# A nanobody against a putative acetyltransferase from Bacillota

Target, a putative acetyltransferase from Bacillota: MDKCRLIKPDISYEKDIISFRKEMLDANSSMDGTGPLKRMDSIVEWLEFNHRLENKNTVPANWVTTEQYIYVREIDNKIIGMIQFRHYFNDYIEKYAGHIGYSVRPDERRKGYAKRMLSDCLQICKAYGLKDVLILCIQGNEGSKRTIMANGGIYESTVYCESDDVYLERYWIHL

Starting nanobody, numbered sequentially along the chain: QVQLQESGGGLVQPGGSLRLSCAASGTKSSFYSAGWYRQAPGKERELVASINFEESLRYAESVEGRFTISRDNVKNTLYLQMNSLKPEDTAMYYCRDNLDESWGQGTQVTVSS

Here is the predicted structure of the unmutated complex.
């Protein structure tokens, strides 16, 4: 398993960010942990939005301060996945999204990268000062469930999200 | 409390198009998670389309490919573009701010020849 690291995205990854998005959309995959990337007009705008999310003085009202990461394989500088760390909750995040959302590139799935990416992000959460991390998956998403469980997730409850018409399993990870 | 006002409804012939708008005002931000719902006479209110903060979109099967939800975070406005309208799309259309759990008063869409 090749070495990867979490970094904040920058413009030098523009081409691979575009490719990641295209591959996710072509696979009809969700893009959890990417914020508005799915529909953002340009990567520059996405990067500027990420910067606004990191700062209490610039984060939009009712949004929460958030750190956006890409998970990059060092041998080829390929983006393997993306992951967000949301620092605290609004009512929607508390119920339906949690501290962390993430996605793995379709051709890199089932290779253990999701588990490692989440593990590396949890170290960031711990350094930030969190004691417990809330993470959710859609009921029946066995890949996400395995990733959460492998990182010490303890089932709390299942909730129904009416607006998305999905059942979500809520897990806590103690840091 | 967020105040929501729908507009853009009206009478249109089958095959026509309408664009609904929902303006939000108040001290709280809106449309972090939001949706359009409709209620036809004698039926339960149903989800038509939703959008969340990560641009995940959901559409009712009956409108997929014909309707498009979108959001303008600067104007604090939610939209529903409705194309290829059918008589069965006739309903009162409501917007909802899912974070504040607020509803608009609705705008009537009538598709009739």
């Amino acid at each position: 398993m090749d070495k990867c690291r979490l970094i904040k995205p920058d413009i030098s990854y523009e081409k691979d960010i575009i490719s990641f998005r295209k591959e996710m959309l072509d696979a009809n995959s969700s893009m959890d942990g990417t914020g508005p990337l799915k529909r953002m007009d340009s990567i520059v705008e996405w990067l500027e939005f990420n910067h606004r999310l990191e700062n209490k003085n610039t984060v939009p009202a009712n949004w929460v301060t958030t750190e956006q990461y890409i998970y990059v394989r060092e041998i080829d500088n390929k983006i393997i996945g993306m992951i967000q760390f949301r620092h605290y909750f609004n009512d929607y995040i508390e119920k339906y999204a949690g501290h962390i959302g993430y996605s793995v590139r379709p051709d890199e799935r089932r290779k253990g990268y999701a588990k490692r990416m989440l593990s590396d992000c949890l170290q960031i959460c711990k350094a930030y000062g969190l004691k417990d991390v809330l993470i959710l998956c859609i009921q029946g998403n066995e890949g996400s469930k395995r990733t959460i469980m492998a990182n010490g997730g303890i089932y709390e409850s299942t909730v129904y999200c009416e607006s998305d018409d999905v059942y979500l399993e809520r897990y806590w990870i103690h840091l | 409390q967020v105040q929501l006002q729908e507009s853009g409804g009206g009478l249109v012939q089958p095959g026509g198009s309408l664009r609904l708008s929902c303006a939000a005002s108040g001290t709280k931000s809106s449309f972090y998670s939001a949706g359009w719902y409709r209620q036809a006479p004698g039926k339960e209110r149903e989800l038509v389309a939703s959008i969340n903060f990560e641009e995940s979109l959901r559409y009712a099967e009956s409108v997929e490919g014909r309707f498009t939800i979108s959001r303008d975070n600067v104007k604090n406005t939610l939209y529903l573009q409705m194309n290829s309208l059918k008589p069965e799309d006739t309903a009162m259309y409501y917007c909802r701010d899912n974070l504040d759990e607020s509803w608009g008063q609705g705008t009537q869409v009538t598709v009739s020849s």

All structures and binding effects described here are predicted by computation, and none has been measured in the laboratory.

## CDR1 and CDR2 around the target's Trp63

The first candidate changes the binder's Tyr32 to Ser and Glu54 to Tyr, for a large predicted loss. In the starting design, Tyr32 of CDR1 lies against the target's Trp63, Tyr92 and Ile93. Glu54 of CDR2 forms a salt bridge with the target's Arg86 and hydrogen-bonds to its backbone from Gly33 to Gly35. The candidate has no reliable pose, and either the missing ring or the missing charge could be responsible. The start remains the template, the design on which the next changes are made.

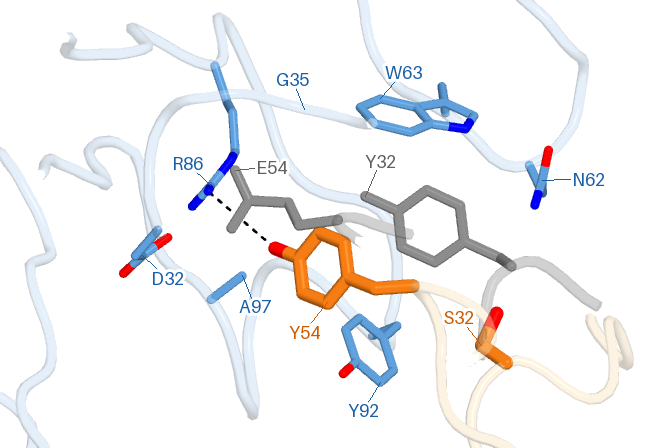
Tyr32 to Ser and Glu54 to Tyr near the target's Asp32, Trp63, Arg86 and Tyr92, with old side chains in gray, new ones in orange and target residues in blue. Each close-up shows one of several predicted models, with close polar atoms joined by dashes; the text follows the consensus of the predictions, so the two can differ.

Changing Phe53 to Pro in CDR2 ranks worse. The phenyl ring touches the target's Trp63, Arg86, Tyr92 and Ala97, whereas proline reaches only Trp63 and Tyr92. The binder's Ser30 gains a hydrogen bond to that tryptophan, but this apparently cannot make up for covering less of the aromatic patch.

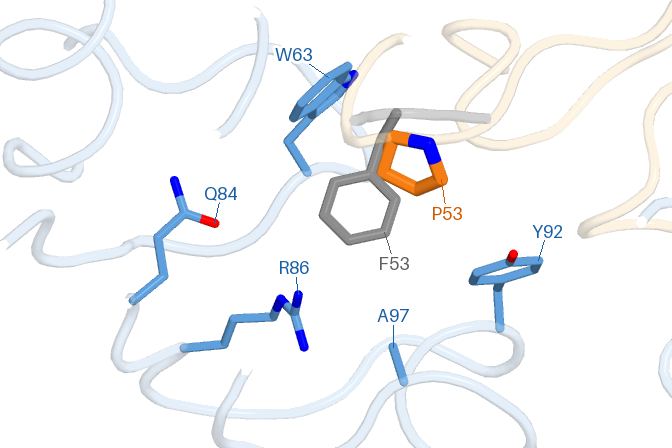
Phe53 to Pro among the target's Trp63, Arg86, Tyr92 and Ala97.

Tyr32 to Leu brings a predicted gain and becomes the template. Leucine keeps the contact with the target's Trp63 and gives up Tyr92 and Ile93. Although some CDR2 and CDR3 contacts lapse, CDR1 finds new ones: Lys28 hydrogen-bonds to the target's backbone at Asn57 and Ala61, and Ser30 rests on the target's Pro60. The smaller hydrophobic side chain may let the whole loop settle more closely.

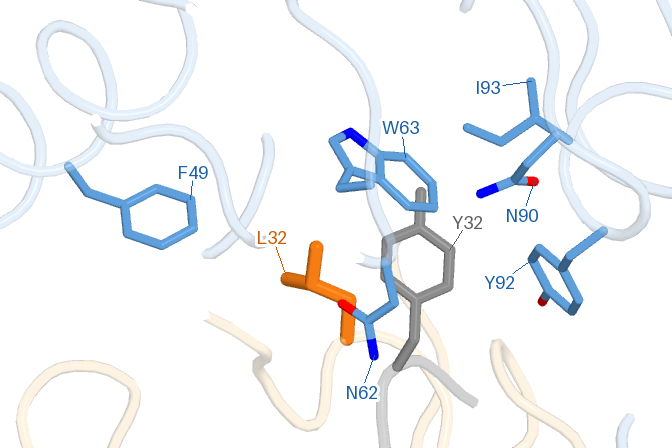
Tyr32 to Leu beside the target's Phe49, Trp63, Tyr92 and Ile93.

## CDR2 and CDR3 across the target's loops

With Asn52 to Ser in CDR2, the design ranks far worse. Asn52 lies against the target's Asp164 and hydrogen-bonds to it, while the serine variant cannot be placed with confidence. Serine can also donate a hydrogen bond, so the reach and geometry of the amide probably matter here.

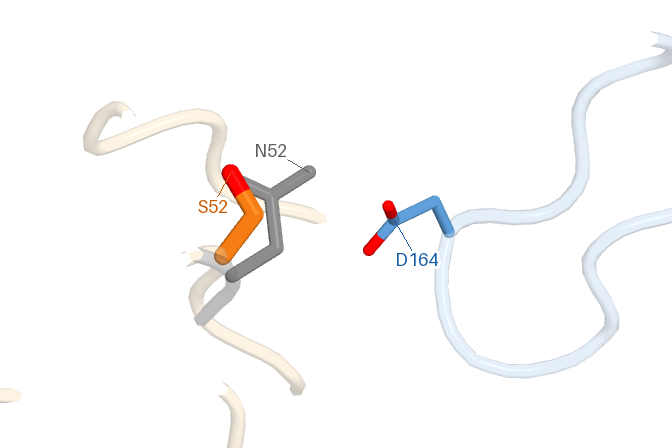
Asn52 to Ser next to the target's Asp164.

Asn98 to Leu in CDR3 gives a predicted loss. The asparagine only grazes the target's Tyr92 and Ser163, and leucine makes fuller contact with Ser163. Elsewhere, the binder's Glu54 regains contacts with the target's Thr34 and Gly35, but its Ser33 loses a hydrogen bond to the target's Tyr92. That trade may be unfavorable in this template.

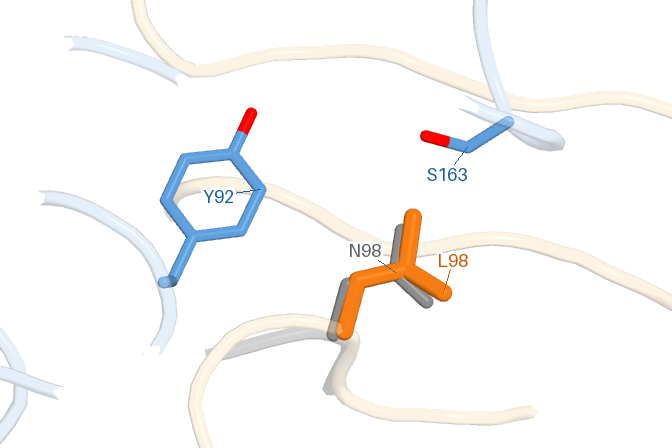
Asn98 to Leu near the target's Tyr92 and Ser163.

A candidate combining Glu55 to Asp with Leu99 to Arg ranks far worse. Glu55 in CDR2 runs along the target's Pro36, Lys38 and Arg39 and pairs with the arginine's charge. Leu99 in CDR3 nestles against the target's Asn62, Trp63 and Tyr92. No dependable pose emerges, and either shortening the acid or putting a charge on an aromatic surface could explain it.

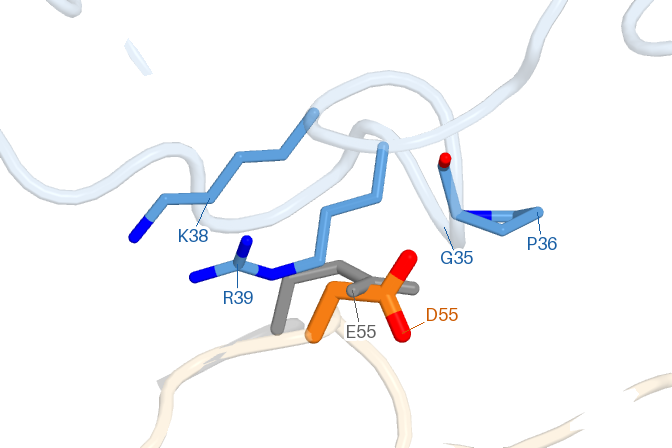
Glu55 to Asp beside the target's Pro36, Lys38 and Arg39.

Arg58 to Thr together with Asp97 to His is a large predicted loss. In the template, Arg58 of CDR2 forms a salt bridge with the target's Asp165 and hydrogen-bonds to the backbone of Glu162, while Asp97 of CDR3 hydrogen-bonds to the target's Asn62. With both replaced, the binder's position is uncertain, and the effects cannot be separated.

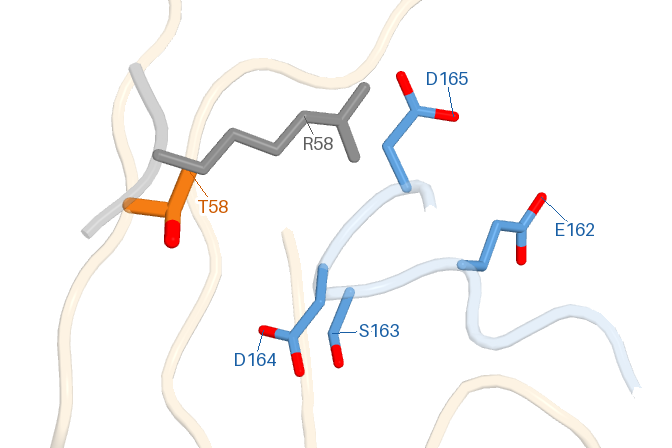
Arg58 to Thr at the target's loop from Glu162 to Asp165.

## CDR1 along the target's Pro60 loop

Lys28 to Tyr ranks worse. The lysine lies over the target's Pro60, hydrogen-bonds to the backbone of Asn57, and pairs main chain to main chain with Ala61. Tyrosine holds no lasting contact with the target, which suggests that a slender, flexible side chain suits this edge better than a rigid ring.

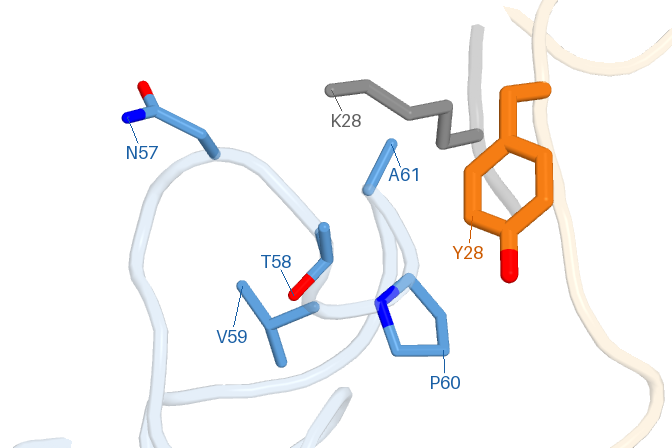
Lys28 to Tyr along the target's loop from Asn57 to Ala61.

A predicted loss follows from Leu32 to Ile. Isoleucine retains the contact with the target's Trp63 and adds Pro60, but the binder's Lys28, Ser30 and Glu55 lose main-chain hydrogen bonds to the target's Ala61, Asn62 and Arg39, respectively. The binder's Arg71 also comes near the like-charged Arg39. Branching close to the backbone may nudge the loop out of position.

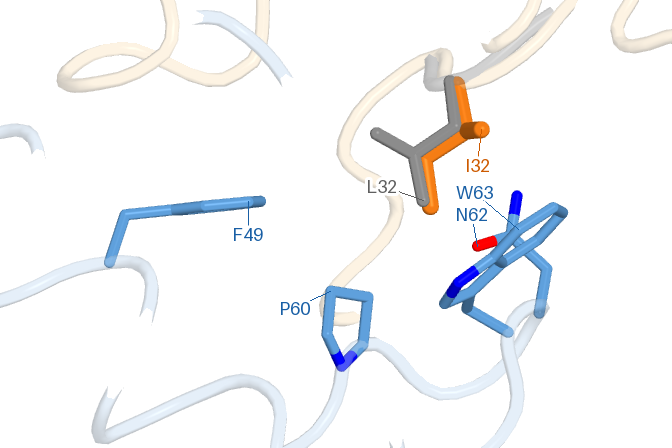
Leu32 to Ile near the target's Phe49, Pro60, Asn62 and Trp63.

Ser30 to Val, paired with Arg58 to Asn, ranks better, and both changes enter the template. Valine keeps serine's main-chain hydrogen bond to the target's Asn62 and offers Pro60 a nonpolar partner. Asn58 gives up the salt bridge with the target's Asp165, instead touching Asp164 and hydrogen-bonding to the backbone of Ser163. The binder's Leu47, in the framework, and Ser50 also meet that serine, while Lys28 and Asp97 lose their bonds to the target's Asn57 and Asn62. Neither change can take the credit alone, but the salt bridge appears dispensable.

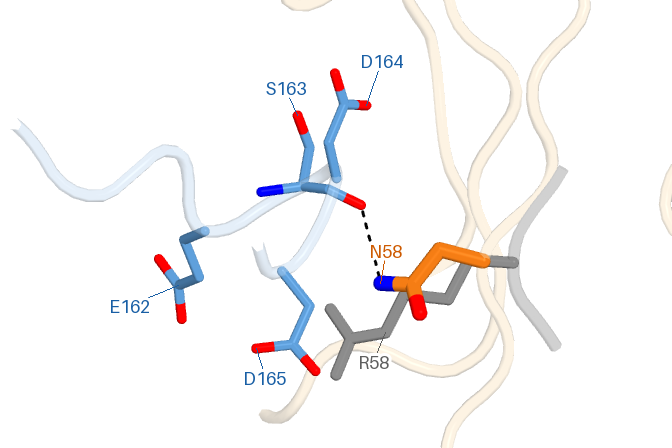
Arg58 to Asn beside the target's Glu162, Ser163, Asp164 and Asp165.

## The rim of CDR2 and the CDR3 contacts

Ser56 to Tyr with Asn98 to Leu yields a predicted gain, and the pair is carried forward. Ser56 has no stable partner, whereas the longer tyrosine reaches out from CDR2 to hydrogen-bond with the target's Ser30 and Asp32. Leu98 again sits against the target's Ser163, and the binder's Asp97 recovers its bond to the target's Asn62. Since Leu98 alone ranked worse earlier, the tyrosine is a plausible source of the gain, though the template has also changed in between.

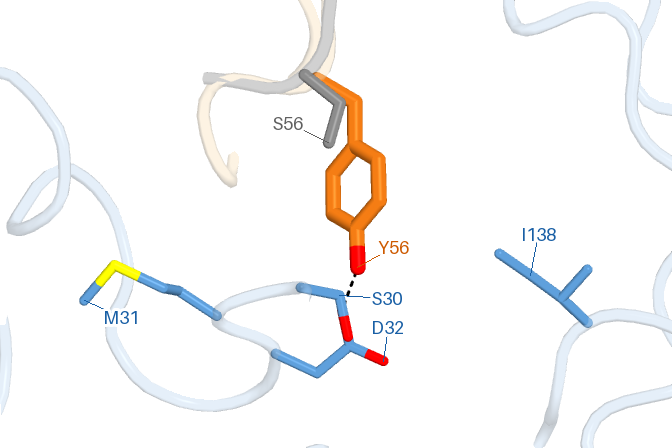
Ser56 to Tyr near the target's Ser30, Met31, Asp32 and Ile138.

The candidate with Leu99 to Ile ranks better and takes over as the template. Both isomers touch the target's Asn62, Trp63 and Tyr92, and the binder's Lys28 loses some packing against the target's Ala61. These contacts do not explain the gain, although a subtly better fit is possible.

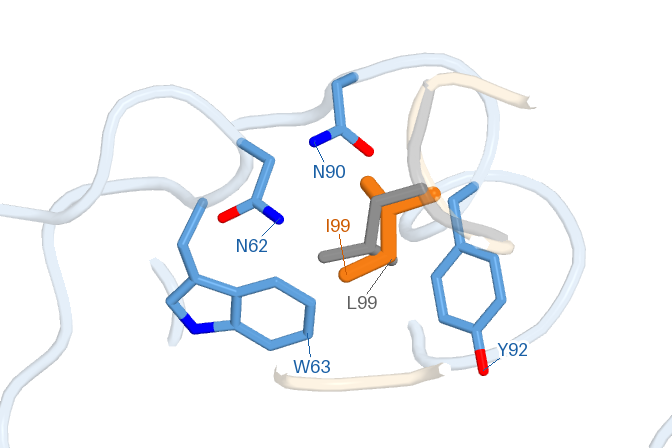
Leu99 to Ile against the target's Asn62, Trp63 and Tyr92.

## The CDR2 loop and its neighbors

Changing both Val30 to Pro and Asn52 to Pro produces a large predicted loss. Val30 uses its main chain to hydrogen-bond with the target's Asn62, and Asn52 bonds to the target's Asp164. Proline has neither a backbone NH nor a polar side chain, and it restricts loop shape. Either change could therefore account for the lack of a convincing pose.

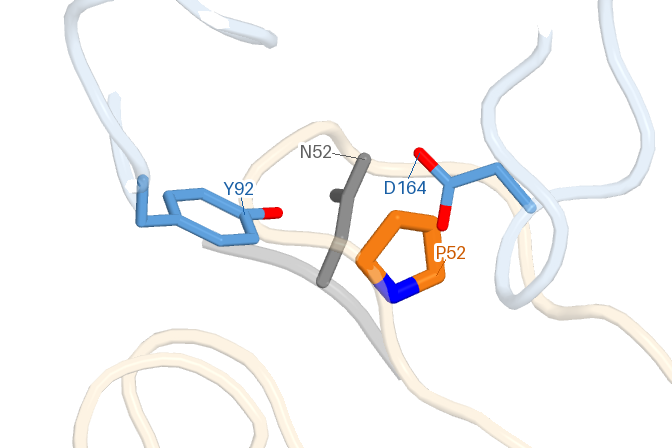
Asn52 to Pro near the target's Tyr92 and Asp164, with the variant laid onto the earlier design's pose.

Glu55 to Asp, now alongside Leu98 to Ile, ranks far worse. The binder docks differently, with Ile98 touching the target's Glu162 as well as Ser163. Asp55 still forms a salt bridge with the target's Arg39, but lacks glutamate's main-chain bond to it and the packing along Pro36, Lys38 and Arg39. Both Asp55 candidates fare badly, hinting that length matters as well as charge, although neither isolates the change.

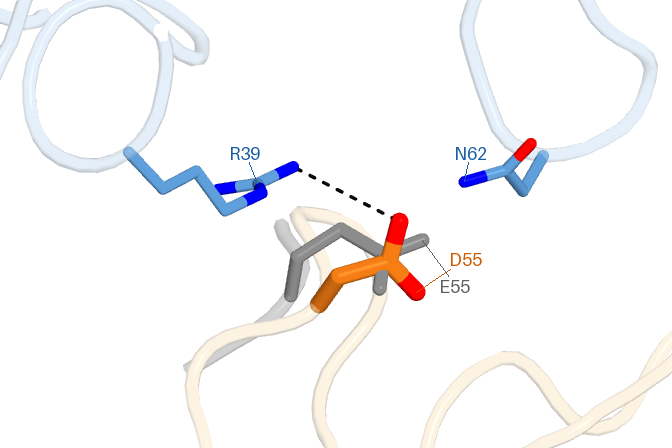
Glu55 to Asp near the target's Arg39 and Asn62, with the old binder laid onto the new pose.

The prediction for Phe53 to Asn with Glu55 to Gln is a large loss. In an altered pose, Asn53 hydrogen-bonds to the target's Asn90 and the backbone of Asn62, keeping Tyr92 but leaving Trp63 and Ala97. Neutral Gln55 merely brushes the target's Arg39. The new polar contacts seem a poor exchange for aromatic packing and a salt bridge.

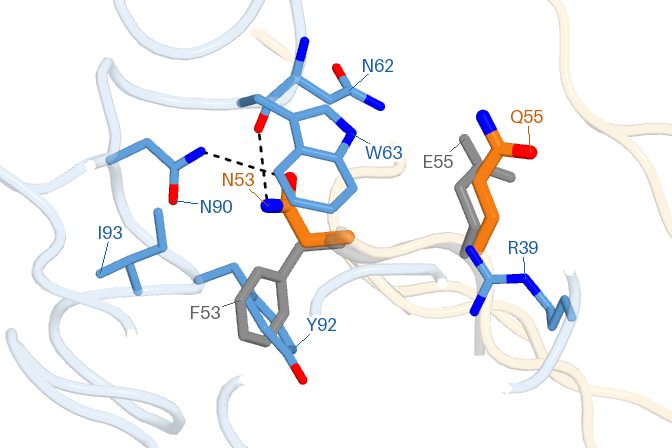
Phe53 to Asn and Glu55 to Gln near the target's Arg39, Asn62, Asn90 and Tyr92, with the old binder laid onto the new pose.

Leu32 to Phe plus Tyr56 to Asp ranks worse. Leu32 here touches the target's Phe49 and Trp63, while phenylalanine leaves Phe49 and spreads across Asn62, Trp63, Asn90, Tyr92 and Ile93. Tyr56 only skims the target's Ile138 and Val166 in this template, so its earlier hydrogen bonds are not a fixed feature. Asp56 pairs with the target's Lys38 but sits near the like-charged Asp32. Despite added contacts, the binder's Val30 and Ser33 lose hydrogen bonds and Glu55 loses its salt bridge, which may explain the result.

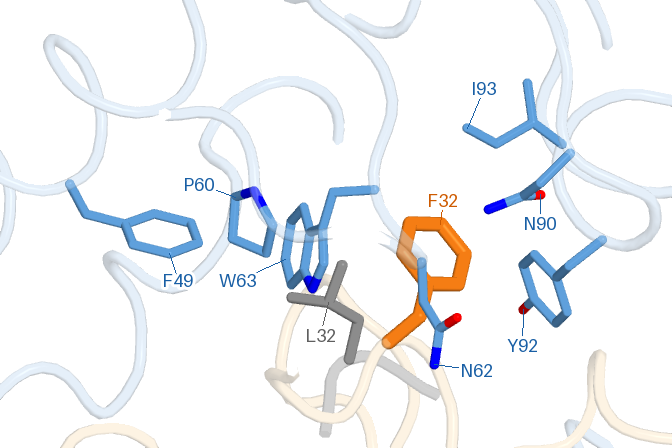
Leu32 to Phe among the target's Phe49, Asn62, Trp63, Tyr92 and Ile93.

Ser50 to Arg and Tyr56 to Asn together give a large predicted loss. Arg50 keeps serine's hydrogen bond to the backbone of the target's Ser163 and adds a salt bridge with Asp164. Asn56 trades tyrosine's light contacts for a hydrogen bond to the target's Lys38. The only contact reported lost elsewhere is the packing of the binder's Asn52 on the target's Asp164. Arginine may crowd that site, but the contacts do not readily explain so large a drop.

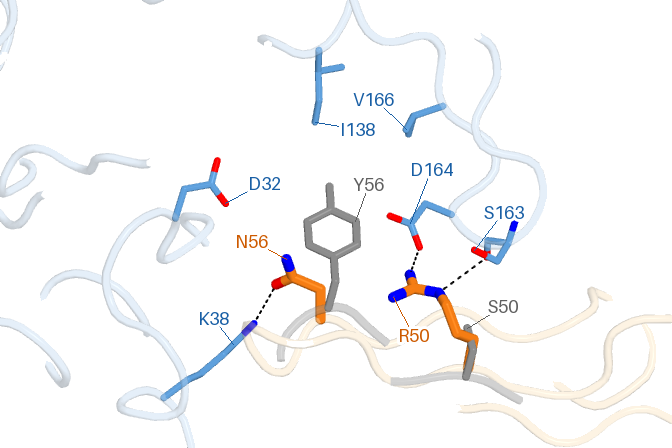
Ser50 to Arg and Tyr56 to Asn near the target's Asp32, Lys38, Ser163 and Asp164.

With Phe53 to Tyr and Glu55 to Tyr, the candidate ranks far worse. The pose shifts: Tyr53 stays on the target's Trp63 and Tyr92, trades Ala97 for Asn62 and Ile93, and hydrogen-bonds to the backbone of Val64. Tyr55 leans on the target's Arg39 but cannot form a salt bridge. The added hydroxyl, the lost charge or both may disfavor the original arrangement.

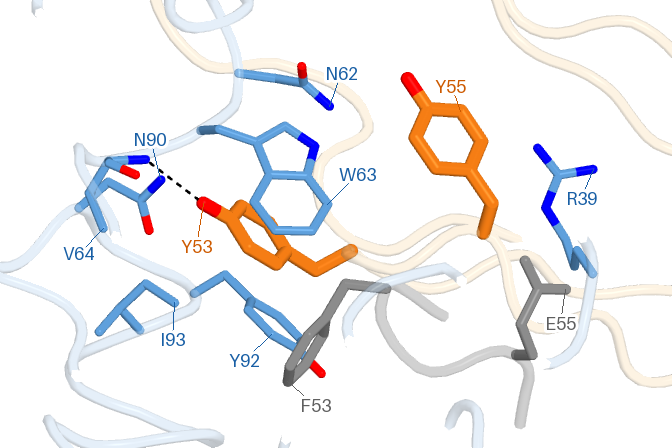
Phe53 to Tyr and Glu55 to Tyr near the target's Arg39, Trp63, Val64 and Tyr92.

## What the target wants from a binder

The best design is the template reached with Leu99 to Ile, which carries Val30, Leu32, Tyr56, Asn58, Leu98 and Ile99. It ranks far better than the start, and its interface is predicted with confidence.

Its sequence is: QVQLQESGGGLVQPGGSLRLSCAASGTKSVFLSAGWYRQAPGKERELVASINFEEYLNYAESVEGRFTISRDNVKNTLYLQMNSLKPEDTAMYYCRDLIDESWGQGTQVTVSS

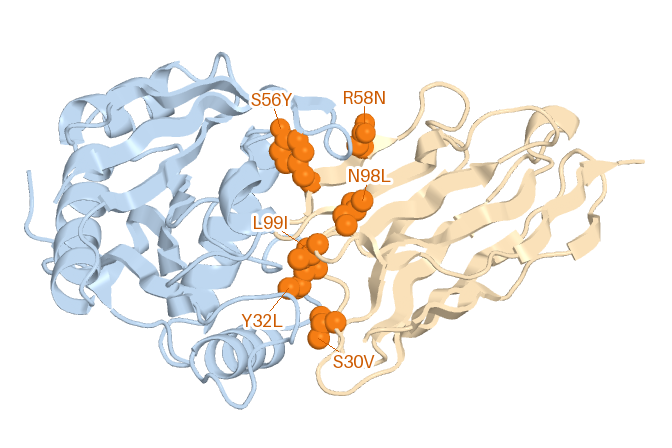
The final complex, with the target in pale blue, the binder in pale orange and side chains that differ from the start as orange spheres.

The predictions favor well-fitted hydrophobic side chains around the target's Trp63 and Tyr92: leucine at binder position 32, phenylalanine at 53 and isoleucine at 99. Beside these, they favor the binder's Lys28 and Val30, whose main chains bond to the target's Ala61 and Asn62.

The target's Ser163 and Asp164 are best matched in these models by small, neutral, polar residues, namely the binder's Ser50, Asn52 and Asn58, with Asn52 especially sensitive to replacement. The target's Arg86 and Arg39 are met by glutamates at binder positions 54 and 55. Every candidate that replaces either glutamate ranks far worse, though always with a second change present. Tyr56 and Leu98 are favored as a pair, with their individual roles less certain.

The predictions argue against prolines in the contacting loops, a ring at position 28, an aromatic or isoleucine at 32, and a shorter or neutral residue at 55. They also discourage adding contacts or salt bridges at the expense of the hydrogen bonds and packing that already seat the loops.